The target is a bacterial N5-carboxyaminoimidazole ribonucleotide mutase.

Target sequence: MSEPVVGVLVASPSELAIMQQAGAILERLGIPHETRVMSAARSPDVVDEYARTAFERGLKVLICTTGISGHLASAVAARTILPVIGVPIASEHMDGTMALVITAQMPRGVPVATVGVDASVNAAILAAQILGVADTEIQARLWKFKDDLAEGLRL

Starting minibinder: MTEEQREIRRIIFEYLRRKKEQYLEKNPDGDPDVVEDFRLGAEVVDERLEAGVHIPMPFVRVFEAKIV

The predicted pose of the binder on its target:
Amino acid sequence: MSEPVVGVLVASPSELAIMQQAGAILERLGIPHETRVMSAARSPDVVDEYARTAFERGLKVLICTTGISGHLASAVAARTILPVIGVPIASEHMDGTMALVITAQMPRGVPVATVGVDASVNAAILAAQILGVADTEIQARLWKFKDDLAEGLRL
Amino acid sequence: MTEEQREIRRIIFEYLRRKKEQYLEKNPDGDPDVVEDFRLGAEVVDERLEAGVHIPMPFVRVFEAKIV
């Protein structure tokens, strides 16, 4: 088994389905990843420990879903030197516009790189692009991925 | 807070209040995690405004349009 280099955090089990699409992209690009369900409200110490140890455990990029509050991504970003990508999530009760705004509008010095509402696929591609800056094998896979898009691959 | 920030806060809190009400009307036995996320949303907004984070009024007007 390959050691994970991307950590995917979701705030509740209901967000696993949309984030499976991100996992499928990472898998397509041969990028080892792990997915965890953690609530910053219910389990703040677990979120803290995950974020603080992520670098030492070999993770290079973290992807976090955010709901109404943006709490998971912001709690993680405050505790790691790794890049954090935020995925605002729409639900039946909220269309995701507030999640988008609050995820992106982070205090100066503590960024979250925010993709569009429900844009889990783009979050995975961005994570791959970050990894690809210094990894020629990932670069080659990303160029093939772009060729596939140009030839009609639909995500 | 500035006057603009107070207006931004007022709109967002009304948006959260209204959306929470709509959720509970459709879901009388509403998921406690969803209800808590509405409360946390209000807290996070206050923390961001207190920290001097700018939330542009055009984004907030989108919320205002969705209160109905």
């Amino acid at each position: 088994m390959s050691e994970p280099v991307v950590g995917v955090l979701v705030a509740s089990p209901s967000e696993l389905a949309i984030m499976q699409q991100a996992g499928a992209i990472l898998e397509r690009l041969g990028i080892p990843h792990e997915t965890r369900v953690m609530s910053a409200a219910r389990s703040p110490d677990v979120v803290d420990e995950y974020a603080r140890t992520a670098f030492e455990r070999g993770l290079k990029v973290l992807i976090c879903t955010t709901g109404i509050s943006g709490h998971l991504a912001s709690a993680v970003a405050a505790r790691t030197i790794l890049p954090v990508i935020g995925v605002p999530i729409a639900s039946e009760h909220m269309d995701g516009t507030m999640a988008l705004v609050i995820t992106a509008q982070m205090p100066r010095g503590v960024p979250v790189a925010t993709v569009g509402v429900d844009a889990s696929v783009n979050a995975a591609i961005l994570a791959a692009q970050i990894l690809g800056v210094a990894d020629t094998e990932i670069q080659a896979r990303l160029w093939k991925f772009k060729d596939d898009l140009a030839e009609g691959l639909r995500l | 807070m500035t006057e603009e920030q107070r207006e931004i806060r007022r709109i967002i809190f009304e948006y959260l209040r209204r959306k929470k009400e709509q959720y509970l009307e459709k879901n009388p036995d509403g998921d406690p995690d969803v209800v808590e996320d509405f409360r946390l949303g209000a807290e996070v907004v206050d923390e961001r405004l207190e920290a001097g984070v700018h939330i542009p009024m055009p984004f907030v007007r989108v919320f205002e349009a969705k209160i109905v």

All structures and effects described here come from computational prediction, and binding has not been measured.

The affinity of the D33S/F59N variant probably sinks below that of the template, the best design so far and initially the starting sequence. In binder helix 2, D33 forms a salt bridge with target R42, which the short, neutral serine only grazes. In helix 3, F59 rests against target V101, whereas asparagine finds no lasting partner. Either loss could be responsible.

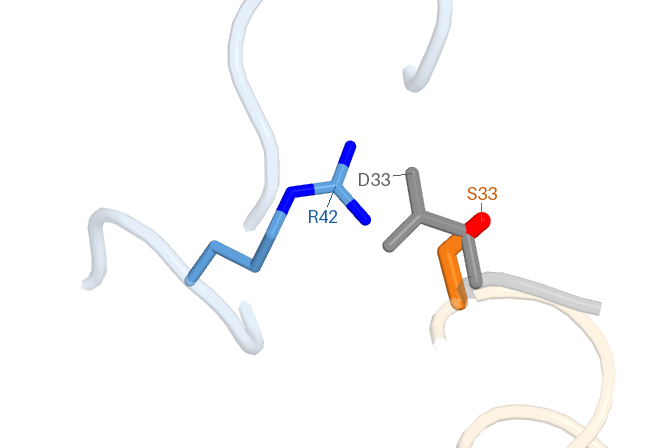
D33S beside target R42, with the old side chain in gray, the new one in orange and the target in blue. Here and below, any dashes link polar atoms that lie close in one sampled model; the discussion ignores those that don't recur across predictions.

If R48L/P56A is tested, it should come out far behind the template. R48, in helix 2, hydrogen-bonds to the backbone of target I102 and Q105 and lies against I102, M106 and P107, while the loop residue P56 only brushes target Q105. The variant cannot be placed reliably on the target. Leucine's inability to make those hydrogen bonds is a plausible cause, although P56A may contribute.

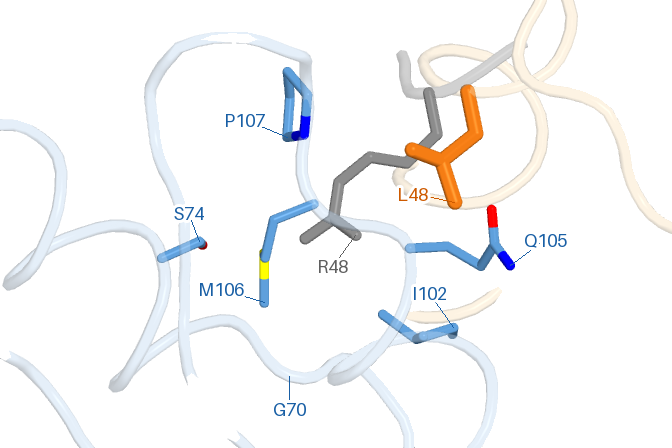
R48L with target I102, Q105, M106 and P107.

Predicted affinity for the D37S/F38L variant goes down. In helix 2, D37 hydrogen-bonds to target S69 and the backbone of I68, while serine hardly reaches either. Leucine keeps the contacts of F38 with target I68 and M94 but loses H93. Both side chains shrink, and their effects cannot be separated here.

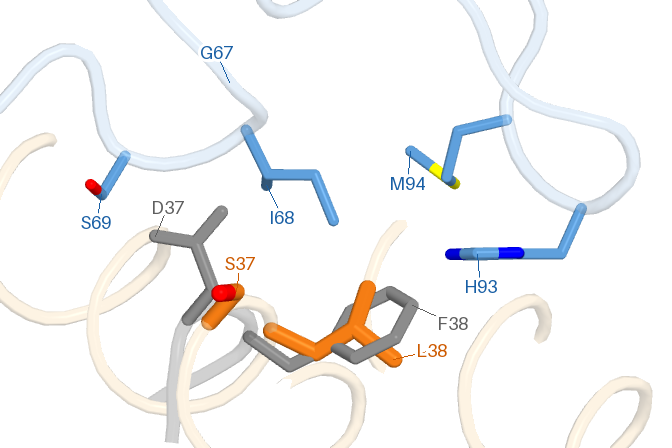
F38L and D37S with target I68, S69, H93 and M94.

Grafting A42F/V44T onto the template is predicted to improve its grip on the target. Threonine, similar in size to valine, preserves the contact from helix 2 to target I102 and adds a hydrogen bond to the backbone of target S69. Binder D37 also gains a bond to that backbone. Position 42 has no persistent target contact with either side chain, so V44T is the likelier cause, though it is not isolated. Both substitutions enter the template.

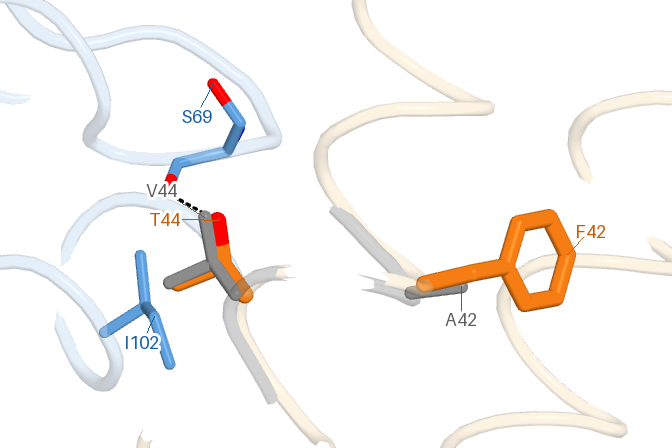
V44T and A42F with target S69 and I102.

The E36M/P56N variant is expected to bind much more weakly than the template, and it yields no reliable bound structure. E36, in helix 2, and P56, in the loop, make only marginal contact with target A41 and Q105, respectively, so the contacts do not explain the drop. Removing proline might loosen the loop.

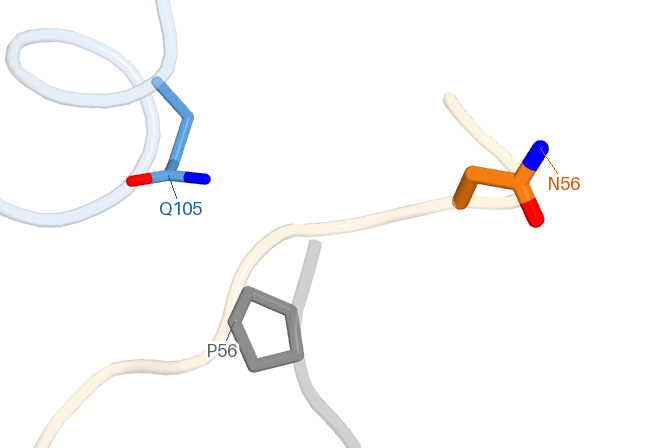
P56N near target Q105, with the variant laid onto the template's pose.

The R48K/V62L variant's affinity probably stays about level with the template's. Lysine retains the positive charge and the hydrogen bonds to the backbone of target I102 and Q105, but loses M106 and P107. In helix 3, L62 just reaches target T97, where valine has no stable contact. Binder T44 loses its contacts while Y15, D33 and D37 gain some, so the changes may offset each other. The template is unchanged.

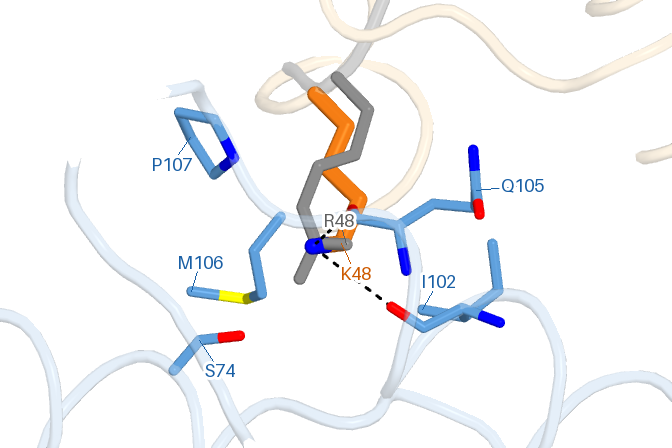
R48K with target I102, Q105, M106 and P107.

If E36T/R48E is tested, it should fall well short of the template. No dependable binding pose emerges. Glutamate reverses the charge at position 48 and cannot donate hydrogen bonds to the target's backbone carbonyls, as arginine and lysine can. This is the likelier explanation, but the loss of E36, at the edge of target A41, may also matter.

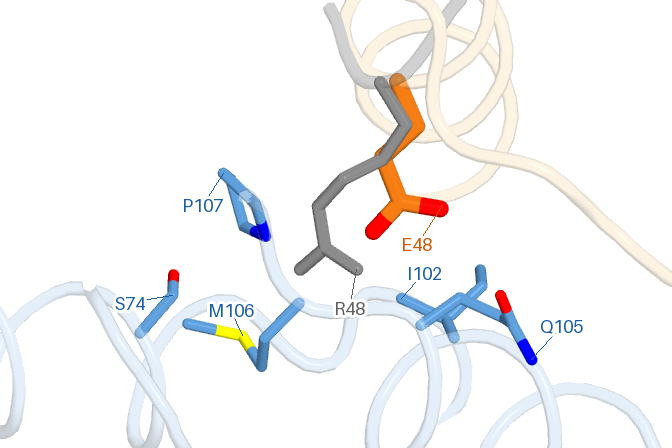
R48E with target I102, Q105, M106 and P107.

Predicted affinity for the G41A variant goes up. Glycine in helix 2 makes only slight contact with target I68 and S69, whereas the alanine methyl group sits against both. Binder D37 gains contact with target G67, T44 settles against S69, and K66 adds a hydrogen bond to T97. Alanine probably fills a small gap and may also steady the helix. G41A is carried forward.

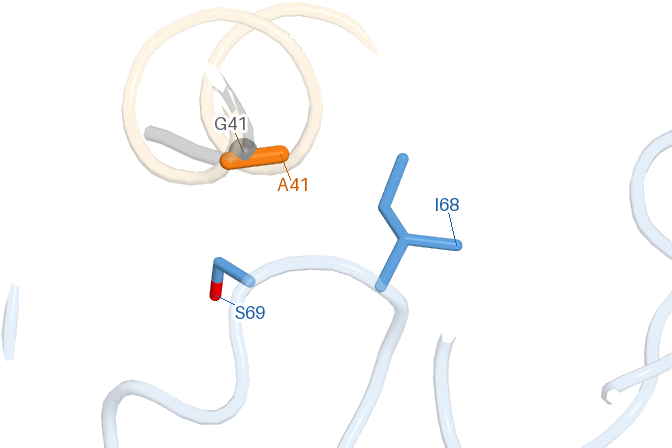
G41A with target I68 and S69.

Adding F59L/F63L to the template is predicted to tighten its hold. In helix 3, L59 maintains the contact with target V101, and L63 keeps T97 and M98 but gives up V101. Binder K66 trades its hydrogen bond to T97 for close packing, and D37 loses its bond to the S69 backbone. The contacts do not clearly explain the gain, although leucines may fit this surface more easily than aromatic rings. Both substitutions are retained.

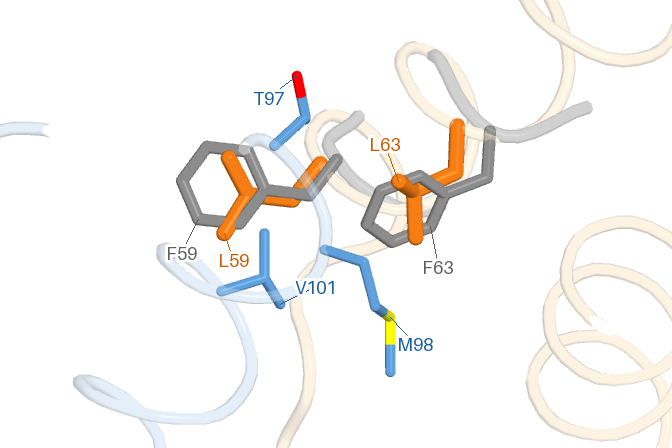
F63L and F59L with target T97, M98 and V101.

The I12Q variant is modelled as a weaker binder than the template. I12, in helix 1, lies against target M98, which glutamine only skims. Binder R48 and V53 also lose contact with target I102 and Q105, respectively. A polar amide is probably a poor partner for the nonpolar methionine.

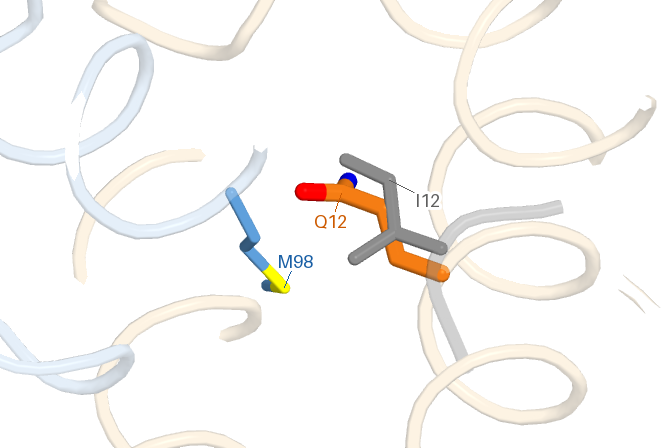
I12Q beside target M98.

The Y23R/L40K variant's affinity probably sinks far below the template's. In helix 1, arginine still meets target H93 as tyrosine does, and in helix 2, lysine keeps leucine's contact with target H71 and adds S69. However, binder V34 loses H93, and D37 loses both its packing and its backbone hydrogen bond at target I68. The added positive charges may displace helix 2, but neither substitution can be singled out.

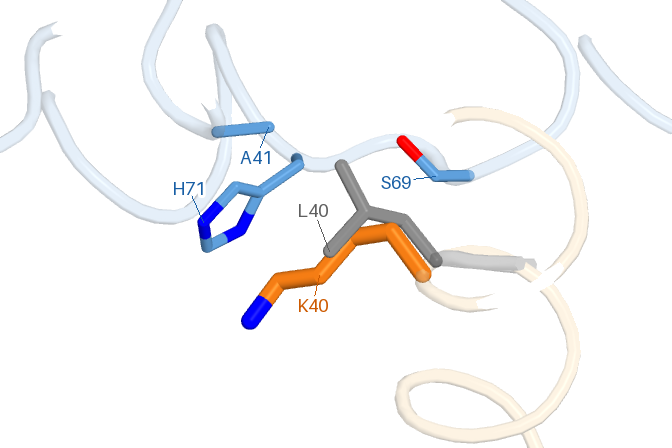
L40K with target A41, S69 and H71.

If K19I/D37S is tested, it should trail the template. The long K19 side chain in helix 1 lies along target M94, while isoleucine only grazes H93 and M94. S37 still touches target I68 but lacks aspartate's hydrogen bonds to I68 and S69. Both variants carrying D37S decline, which suggests that these bonds matter, although each includes a second substitution.

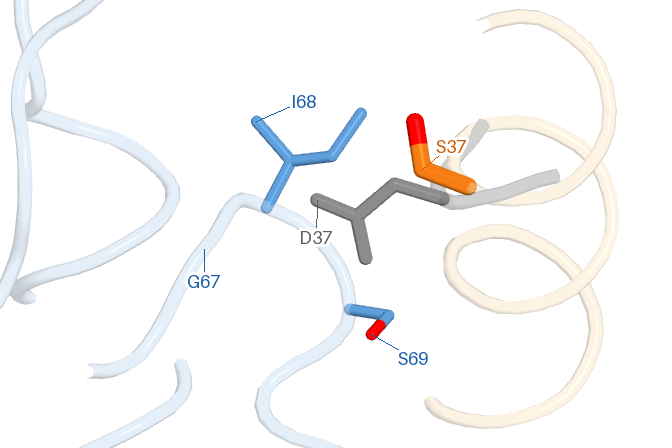
D37S with target G67, I68 and S69.

Predicted affinity for the I12V/L63M variant falls. The shorter V12 still contacts target M98, and M63 keeps M98 while exchanging T97 for V101. Binder Y15 loses its own contact with M98. A less snug fit around this methionine is a possible cause, and either substitution could produce it.

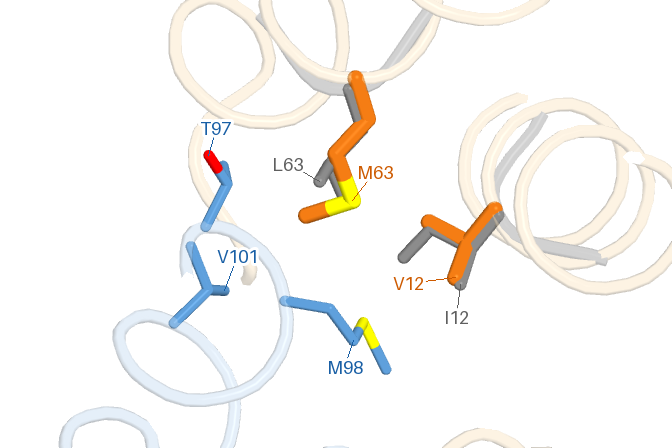
L63M and I12V with target T97, M98 and V101.

Grafting F38D onto the template is expected to loosen its grip. The phenylalanine ring spans target I68, H93 and M94, whereas aspartate reaches only I68, and neighboring binder D37 no longer packs against that residue. The small, charged side chain probably leaves a largely nonpolar patch poorly covered.

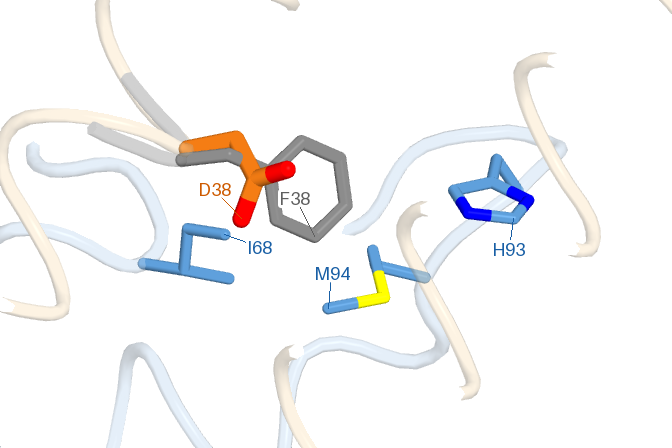
F38D with target I68, H93 and M94.

The V53I/K66V variant is predicted to bind far more weakly than the template. In the binder loop, V53 contacts target Q105 and P107, but isoleucine keeps only P107. In helix 3, K66 forms a salt bridge with target D95 and lies against T97, while valine merely brushes D95. The lost charge pair is a plausible cause, though V53I may share responsibility.

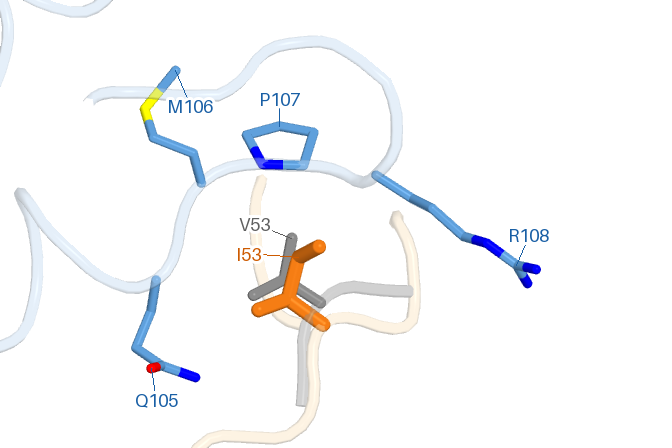
V53I with target Q105, M106, P107 and R108.

The R48L variant's affinity probably drops far below the template's. Leucine retains only the contact with target P107, losing M106 and the hydrogen bonds to I102 and Q105, and binder T44 no longer rests against target S69. Made alone, the substitution shows that losing this arginine is enough for a large predicted decline, and suggests that a nonpolar side chain cannot stand in for it.

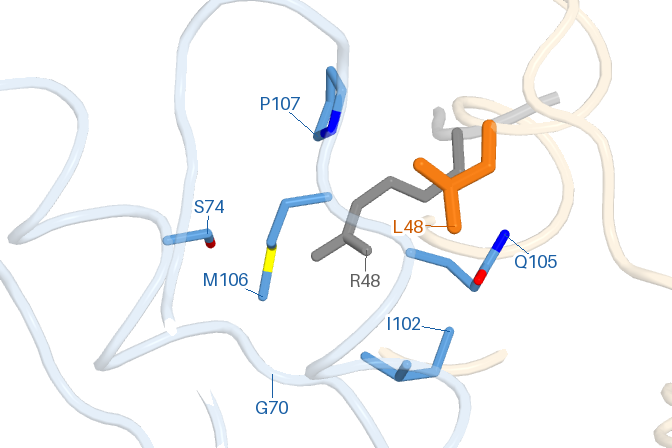
R48L with target I102, Q105, M106 and P107.

The best design carries G41A, A42F, V44T, F59L and F63L. It is predicted to bind far better than the starting design, and its interface is modelled with confidence.

Final sequence: MTEEQREIRRIIFEYLRRKKEQYLEKNPDGDPDVVEDFRLAFETVDERLEAGVHIPMPLVRVLEAKIV

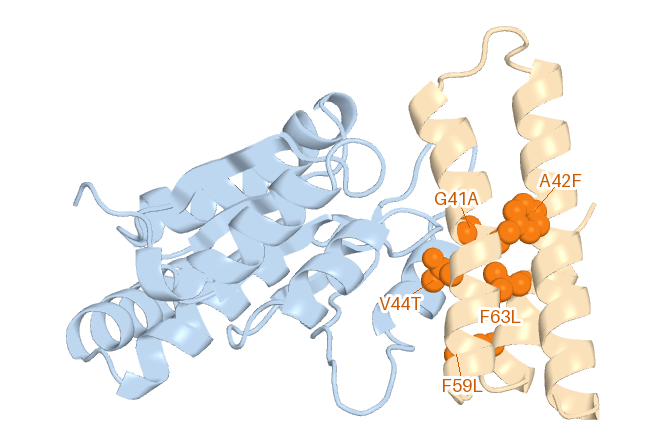
The final complex, with the target in pale blue, the binder in pale orange and the side chains that differ from the start as orange spheres.

Against this target, the predictions favor a long, positively charged hydrogen-bond donor at binder position 48, facing the backbone of target I102 and Q105. Arginine serves well and lysine appears tolerated, whereas leucine and probably glutamate should be avoided. Along target G67 to S69, the favored binder residues are aspartate at 37, alanine rather than glycine at 41, and probably threonine at 44.

Nonpolar contacts supply much of the rest. The predictions favor binder F38 over target I68, H93 and M94, binder I12 against target M98, and leucines at 59 and 63 against target T97, M98 and V101. The polar or charged replacements tried at 12 and 38 are disfavored. Evidence from paired substitutions is less certain, but supports keeping the salt bridges from binder D33 to target R42 and from binder K66 to target D95. It also favors retaining binder K19, E36, V53 and P56, and avoiding positive charges at both 23 and 40.